# Side-chain preferences of a minibinder against a Eubacteriales histidine kinase

A glycine, lying between a leucine and a methionine on a helix, leaves a shallow hollow in the target, a histidine kinase from Eubacteriales (possibly a single domain of it). The starting design, a 93-residue minibinder, lays two helices along this surface.

Target sequence: MSMPVITPGDGTREQAITDLIESIALQETALSHILNAEGEKMQAVIAMEDVTPEQLLELNQSVEQLVGSITRLEMMLQSKLELFSAELS

Starting design: DSIRKKRKELLEAKTTFKKAAKVNKSKIKKYLKAKKDLDDDDDDDDDDKKDKKKVKKAKKELIKSNKKFLKHFKRYADKHEDYDEELKKIADD

Structure prediction before any mutation:
């Protein structure tokens, strides 16, 4: 037994970490709904018989901008998780 | 380490999507150029046939790239949901 074991007496810290992870998961679920809605928009636009290349370019740019915004949010969330992971150590 | 695996899969799917998005943009631009070349032709029937063939080929490649663009976006969205499920499992435990 060379490592300390987290005991029930430290429940406030562990509960705070669990609450943070749950909050992050709720935010990720909201982002998943946004991604699914964008996928339905992409499918509808691509399926249009008289879609113009200008409309396809606009869609392409809009989707890339959305993915970029989600990526920035994911980087922020990852930084929070890494900070709490270091405190757990 | 299931969550680290799901995060890795998510990042790989995003990279694959970004590549498909760049190819799609390139095919859109190629189709626009081919259409402009056709519109610039006068009443020369031989040039019209060449440009119509180029437009048809570019449109076929564009349609193919549209399908890949959508496919890889949906895959990225699926991997995002997998990552979300792993986070929920950790929060429940």
């Amino acid at each position: 037994m060379s490592m300390p074991v987290i005991t029930p007496g430290d429940g406030t810290r562990e509960q705070a970490i669990t609450d943070l992870i749950e909050s992050i998961a709720l935010q990720e679920t909201a982002l998943s709904h946004i991604l699914n809605a964008e996928g339905e928009k992409m499918q509808a636009v691509i399926a249009m018989e008289d879609v113009t290349p200008e409309q396809l370019l606009e869609l392409n740019q809009s989707v890339e901008q959305l993915v970029g915004s989600i990526t920035r949010l994911e980087m922020m969330l990852q930084s929070k998780l890494e900070l709490f992971s270091a405190e757990l150590s | 380490d299931s969550i680290r695996k799901k995060r890795k899969e998510l990042l790989e799917a995003k990279t694959t999507f970004k590549k498909a998005a760049k190819v799609n943009k390139s095919k859109i631009k190629k189709y626009l150029k081919a259409k402009k070349d056709l519109d610039d032709d006068d009443d020369d029937d031989d040039d019209d046939k060449k440009d119509k063939k180029k437009v048809k080929k570019a449109k076929k490649e564009l349609i193919k790239s549209n399908k890949k663009f959508l496919k890889h976006f949906k895959r990225y969205a699926d991997k995002h949901e997998d990552y979300d499920e792993e986070l929920k499992k950790i929060a429940d435990d």

All structures and binding effects described here are inferred by computation, not observed. Each mutant is compared with the parent, the best design so far. Mutated residues belong to the binder, and the residues they contact belong to the target.

## 1. Positions 66 and 76

Asn66, which rests on Ile46, changes to Thr, and Tyr76, which lies against Leu35 and Val67, to Pro. The pair is predicted to diminish binding sharply, and no reliable complex emerges. Proline probably disrupts the second helix, though the threonine may contribute.

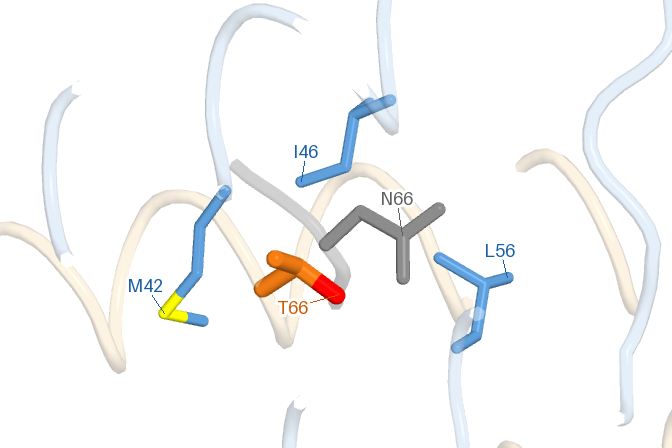
Asn66 to Thr near Met42, Ile46 and Leu56, with the old side chain gray, the new one orange and target residues blue. These views use one predicted model apiece and draw its polar contacts as dashes; only those that persist from model to model count as bonds in the text.

## 2. Positions 22, 28 and 77

The mutations are Lys22 to Tyr, Ile28 to Glu and Ala77 to Met. Ile28 packs against Pro53, Leu56 and Leu57, while the others only graze the target. Predicted binding falls steeply, leaving no dependable pose. A charge on that hydrophobic patch is a plausible cause.

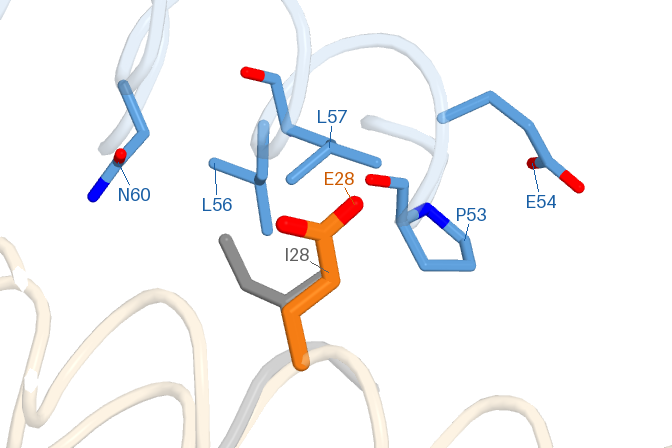
Ile28 to Glu, overlaid on the parent's pose, near Pro53, Leu56 and Leu57.

## 3. Positions 17, 76 and 81

This mutant combines Phe17 to Gln, Tyr76 to Phe and Glu81 to Ala. Originally, Phe17 covers Val63 and Val67, Tyr76 meets Leu35 and Val67, and Glu81 hydrogen-bonds to Asn36. The set is predicted to diminish binding. Phe76 keeps the tyrosine's contacts, but Gln17 leaves Val63 and bonds to Glu64, whose salt bridge with binder Lys25 disappears. The Asn36 bond also goes, so several losses may add up.

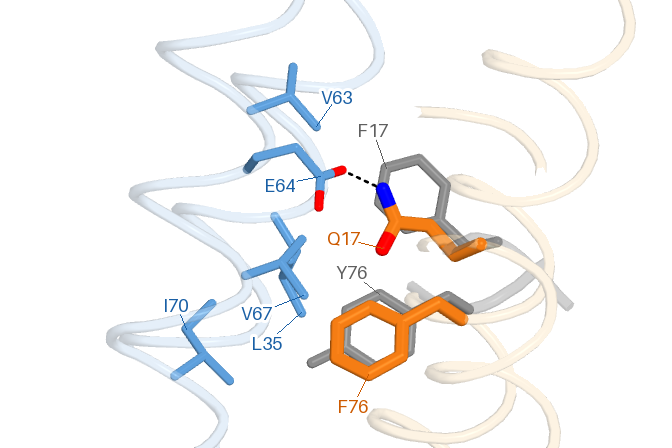
Tyr76 to Phe and Phe17 to Gln beside Leu35, Val63, Glu64 and Val67.

## 4. Positions 14 and 80

Lys14 to Arg accompanies His80 to Ser. The lysine touches Val67 and bonds to Thr71; the histidine bonds to Glu28, Ser32 and Glu74 and leans on Leu31 and Leu35. The mutations are predicted to boost binding, and this mutant becomes the parent. Arg14 forms a salt bridge with Glu74, Ser80 keeps the Glu28 bond, and binder Asp84 no longer sits unfavorably close to Glu28's charge. Better charge pairing may explain the gain.

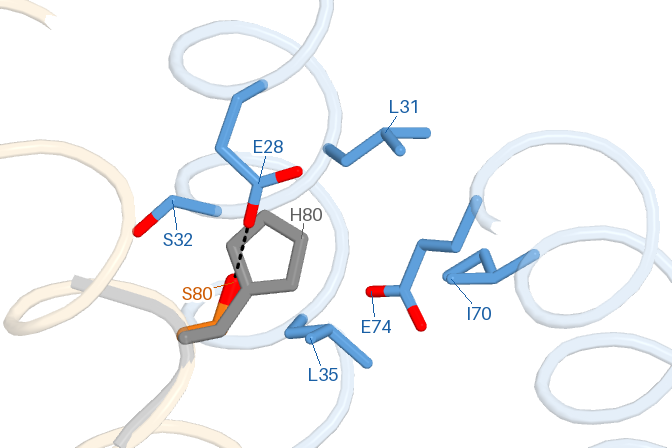
His80 to Ser among Glu28, Leu31, Ser32, Leu35 and Glu74.

## 5. Positions 21 and 31

Ala21, which touches Glu64 and bonds to Asn60 through backbone, changes to Gln, and Tyr31, resting on Pro53, to Ile. A large drop in binding is predicted, with no credible docking. Glutamine may crowd a close approach, or isoleucine may replace the ring poorly.

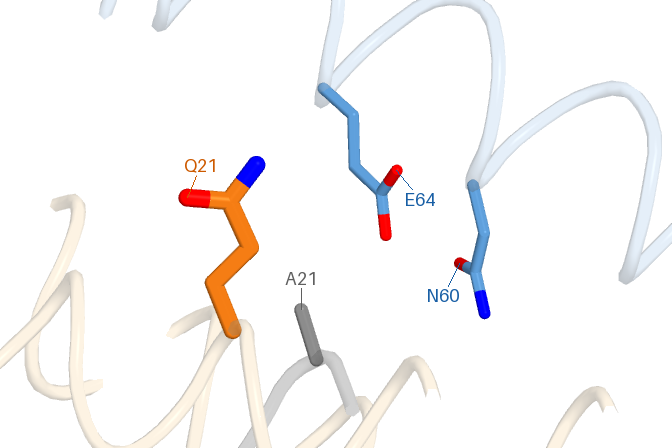
Ala21 to Gln beside Asn60 and Glu64.

## 6. Positions 62 and 80

Leu62 to Phe alters a contact with Leu56, and Ser80 to His alters the partner of Glu28. Together they are predicted to diminish binding. Phe62 reaches Pro53 and His80 regains its hydrogen bonds, but binder Arg14 loses its bridge to Glu74. The histidine may compete for that glutamate, so a richer contact network need not help.

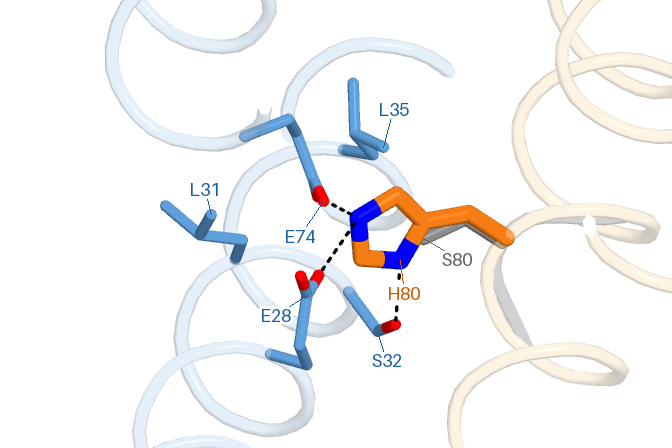
Ser80 to His among Glu28, Leu31, Ser32, Leu35 and Glu74.

## 7. Positions 73 and 76

Phe73 to Asn is paired with Tyr76 to Phe. Phe73 fills the hollow at Gly39, touching Leu35, Glu38, Met42 and Val63; Tyr76 adjoins Leu35 and Val67. The mutant is predicted to diminish binding severely, and its placement is uncertain. Since Phe76 preserved its contacts earlier, the small, polar asparagine is the likelier cause.

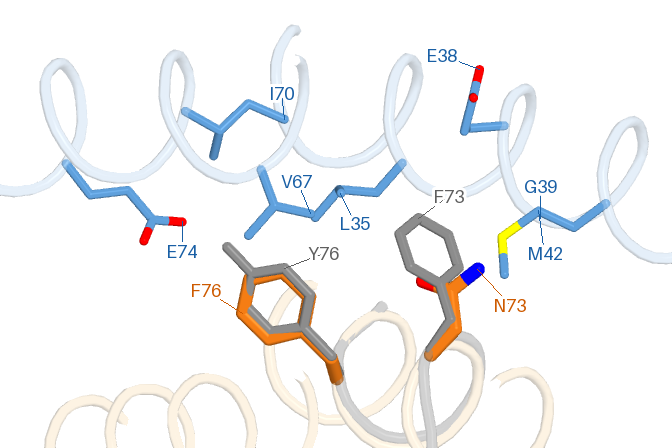
Phe73 to Asn and Tyr76 to Phe, overlaid on the parent's pose, near Leu35, Gly39, Met42 and Val67.

## 8. Positions 18 and 84

Lys18, at the fringe of Val67 and Thr71, changes to Pro, and Asp84, which touches Glu28 and bonds to Thr29, to Lys. Modelled binding is greatly diminished. Lys84 still meets Glu28 but loses the Thr29 bonds, and proline may distort the first helix.

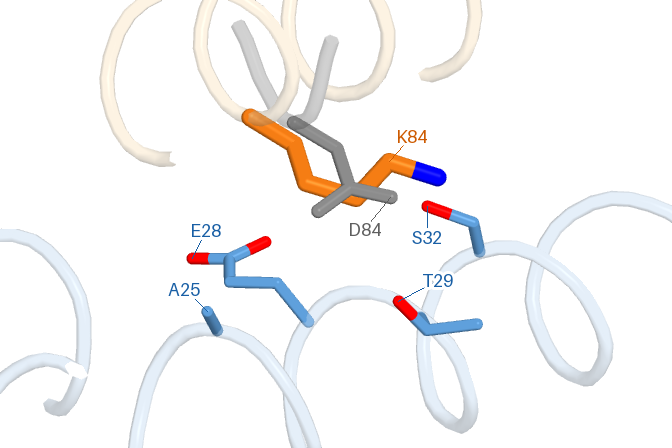
Asp84 to Lys near Ala25, Glu28, Thr29 and Ser32.

## 9. Positions 18, 69 and 81

Here the mutations are Lys18 to Tyr, Phe69 to Tyr and Glu81 to Phe. Lys18 is peripheral, Phe69 contacts Met42, Leu59, Asn60 and Val63, and Glu81 bonds to Asn36. The combination is predicted to diminish binding. Tyr18 gains packing against Val67, but Tyr69 leaves Leu59 and Val63, and the Asn36 bond is lost. A hydroxyl may suit this largely nonpolar pocket poorly.

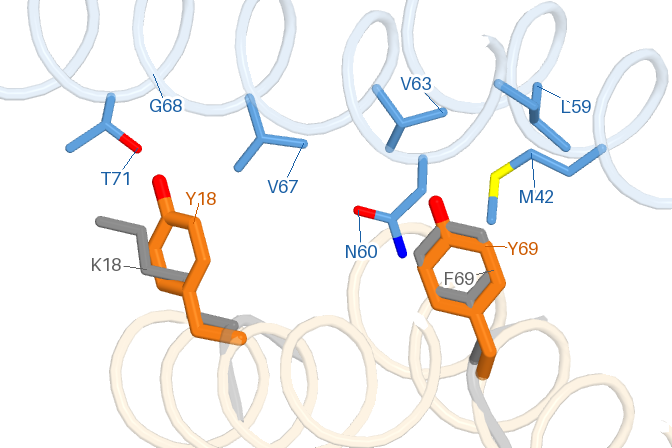
Phe69 to Tyr and Lys18 to Tyr near Met42, Leu59, Asn60, Val63 and Val67.

## 10. Positions 4 and 66

Arg4, which has no stable target contact, changes to Pro, and Asn66, against Ile46 and Leu56, to Gln. A boost in binding is predicted, and both mutations carry forward. Gln66 keeps the same partners and binder Phe69 now reaches Ile46, but the contacts do not clearly explain the gain. Pro4 stays off the target, near the helix start, where proline is generally better tolerated.

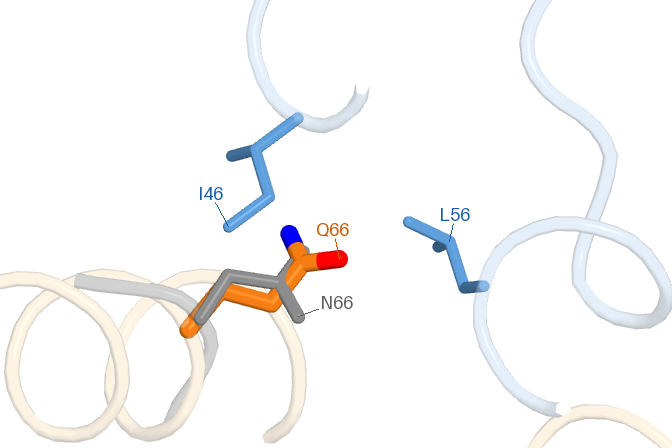
Asn66 to Gln beside Ile46 and Leu56.

## 11. Positions 25, 81 and 87

This mutant carries Lys25 to His, Glu81 to Ser and Leu87 to Gly. Lys25 touches Leu57 and pairs with Glu64, Glu81 bonds to Asn36, and Leu87 covers Ile24, Ala25 and Glu28. These changes are predicted to diminish binding greatly. His25 offers Glu64 a hydrogen bond in place of the salt bridge, and Ser81 bonds to Ser32 and Asn36. Gly87 loses the leucine's packing and may loosen the helix.

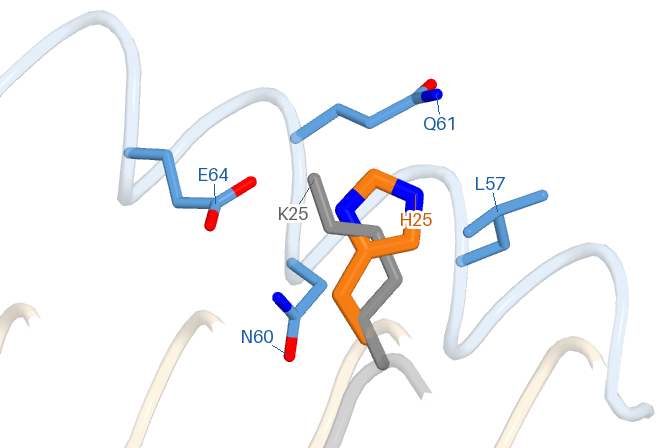
Lys25 to His near Leu57, Asn60 and Glu64.

## 12. Positions 66 and 73

Gln66 to Ala shortens the side chain on Ile46 and Leu56, while Phe73 to Tyr adds a hydroxyl to the ring over Gly39. Binding is predicted to diminish drastically, without a trustworthy pose. The hollow may not accommodate a hydroxyl, although lost packing at 66 could also matter.

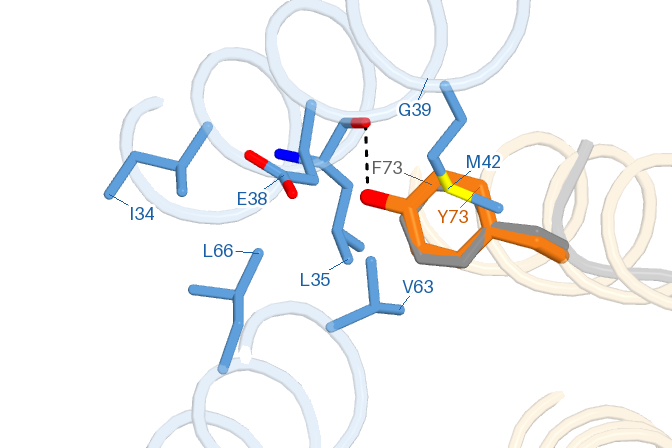
Phe73 to Tyr among Leu35, Glu38, Gly39, Met42 and Val63.

## 13. Positions 14 and 28

Arg14, which contacts Val67 and Thr71 and pairs with Glu74, returns to Lys. Ile28, on Pro53, Leu56, Leu57 and Asn60, changes to Val. Though conservative, the mutations are predicted to diminish binding heavily, and no convincing complex forms. The starting design docks with Lys14, which casts suspicion on valine's shorter reach or on the combination.

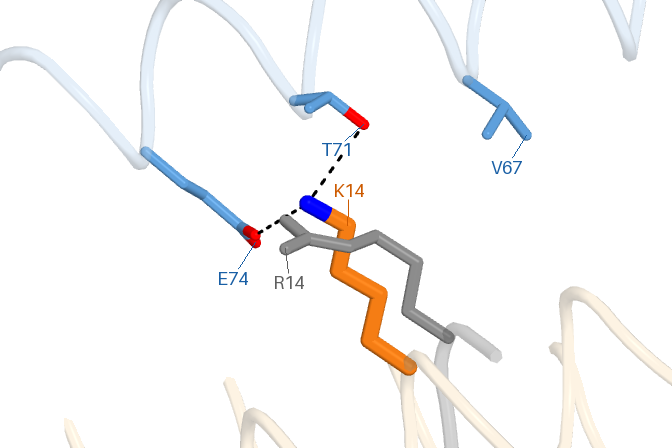
Arg14 to Lys near Val67, Thr71 and Glu74.

## 14. Positions 69 and 70

Phe69 to Arg is combined with Leu70 to Gln. Both original residues touch Met42, with Phe69 also on Ile46, Asn60 and Val63, and Leu70 on Gln43. Predicted binding collapses, and the pose is unresolved. Burying charged and polar groups here is probably costly.

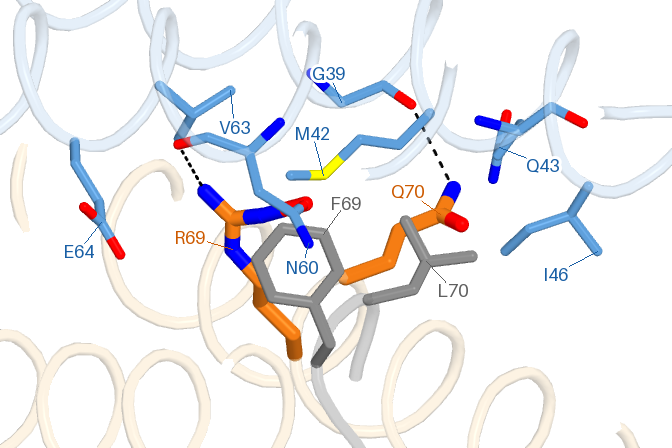
Phe69 to Arg and Leu70 to Gln around Met42, Gln43, Ile46 and Val63.

## 15. Positions 73 and 74

Phe73, in the Gly39 hollow, changes to Ile, and Lys74, bonded to Gln43, to Tyr. The pair is predicted to diminish binding by a wide margin, with no reliable docking. Branched isoleucine may fit less well than a flat ring, and the lysine's bond is also forfeited.

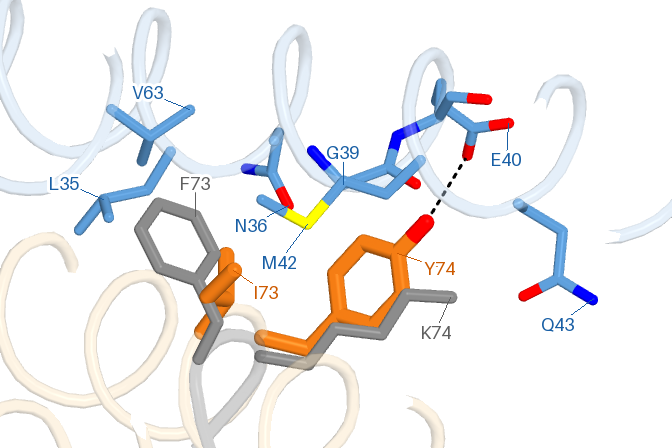
Phe73 to Ile and Lys74 to Tyr near Leu35, Gly39, Met42 and Gln43.

## 16. Positions 3, 66 and 69

The mutations are Ile3 to Leu, Gln66 to Asn and Phe69 to Trp. Ile3 lacks a stable contact, Gln66 touches Ile46 and Leu56, and Phe69 meets Met42, Ile46, Asn60 and Val63. The mutant is predicted to boost binding and becomes the parent. Trp69 keeps the phenylalanine's partners and adds Leu59, Asn66 retains Ile46, and Leu3 brushes Leu81. The larger ring probably fills the pocket better, though its effect is not isolated.

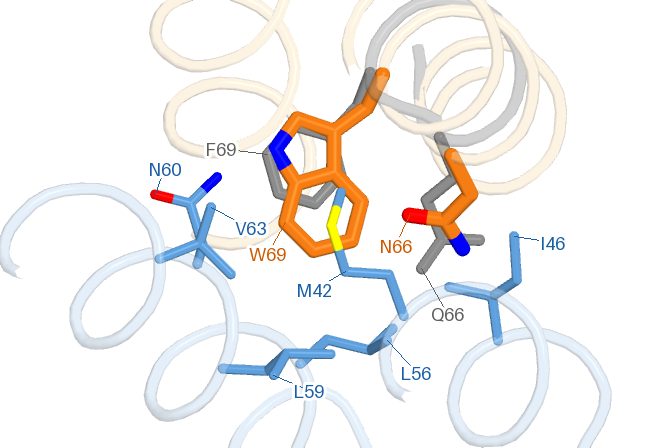
Phe69 to Trp and Gln66 to Asn among Met42, Ile46, Leu56, Leu59 and Val63.

## 17. Positions 32 and 72

Leu32, against Pro53 and Glu54, changes to Met, and His72, with no lasting contact, to Thr. Predicted binding is essentially unchanged, so the parent stays. Met32 additionally reaches Leu57 and Thr72 remains off the target, suggesting some latitude at these positions.

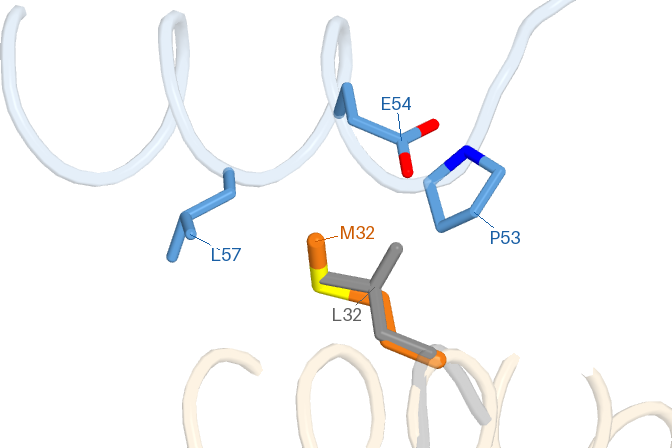
Leu32 to Met near Pro53, Glu54 and Leu57.

## 18. Positions 73, 81 and 88

Phe73 to Met joins Glu81 to Thr and Lys88 to Glu. Phe73 spans the hollow from Leu35 to Val63, Glu81 bonds to Asn36, and Lys88 skims Ala25 and Thr29. The set is predicted to diminish binding. Thr81 keeps the Asn36 bond and Glu88 bonds to Thr29, but both Met73 and binder Trp69 lose Val63. Methionine seems to fill the hollow only partly.

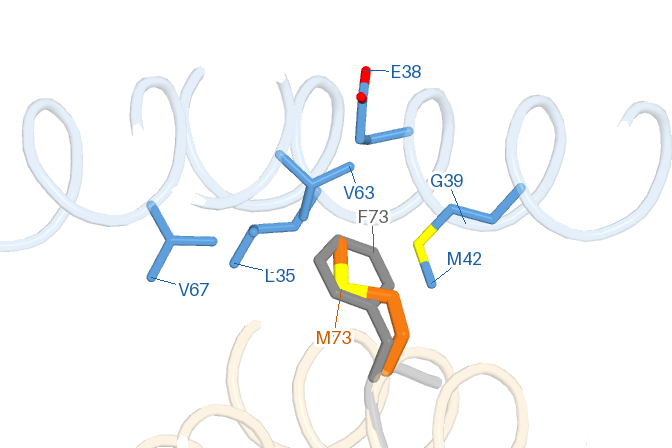
Phe73 to Met among Leu35, Glu38, Gly39, Met42 and Val63.

## What the predictions favor

Mutant 16 is the best overall, with a confidently modelled interface and far better predicted binding than the start. It carries Ile3 to Leu, Arg4 to Pro, Lys14 to Arg, Phe69 to Trp and His80 to Ser.

Final design: DSLPKKRKELLEARTTFKKAAKVNKSKIKKYLKAKKDLDDDDDDDDDDKKDKKKVKKAKKELIKSNKKWLKHFKRYADKSEDYDEELKKIADD

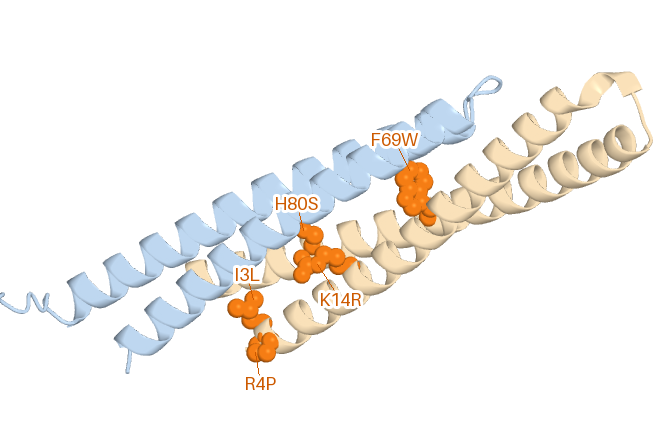
The final complex, with the target pale blue, the binder pale orange and side chains that differ from the start as orange spheres.

Because mutations came in groups, preferences at single positions remain inferences. The predictions favor an aromatic center on the binder: Phe73 over target Gly39, Trp69 against Met42, Leu59 and Val63, and Phe17 and Tyr76 on Val67. Hydrophobic Ile28, Leu70 and Leu87 extend the packing. Around this core, they favor binder Arg14 and Lys25 opposite target Glu74 and Glu64, small residues at 21 and 80, and hydrogen bonds from Lys74, Glu81 and Asp84 to target Gln43, Asn36 and Thr29. They disfavor replacing Phe73, putting charge or a hydroxyl at 69, shortening or charging 28, and placing proline or glycine within the contacting stretches of either helix.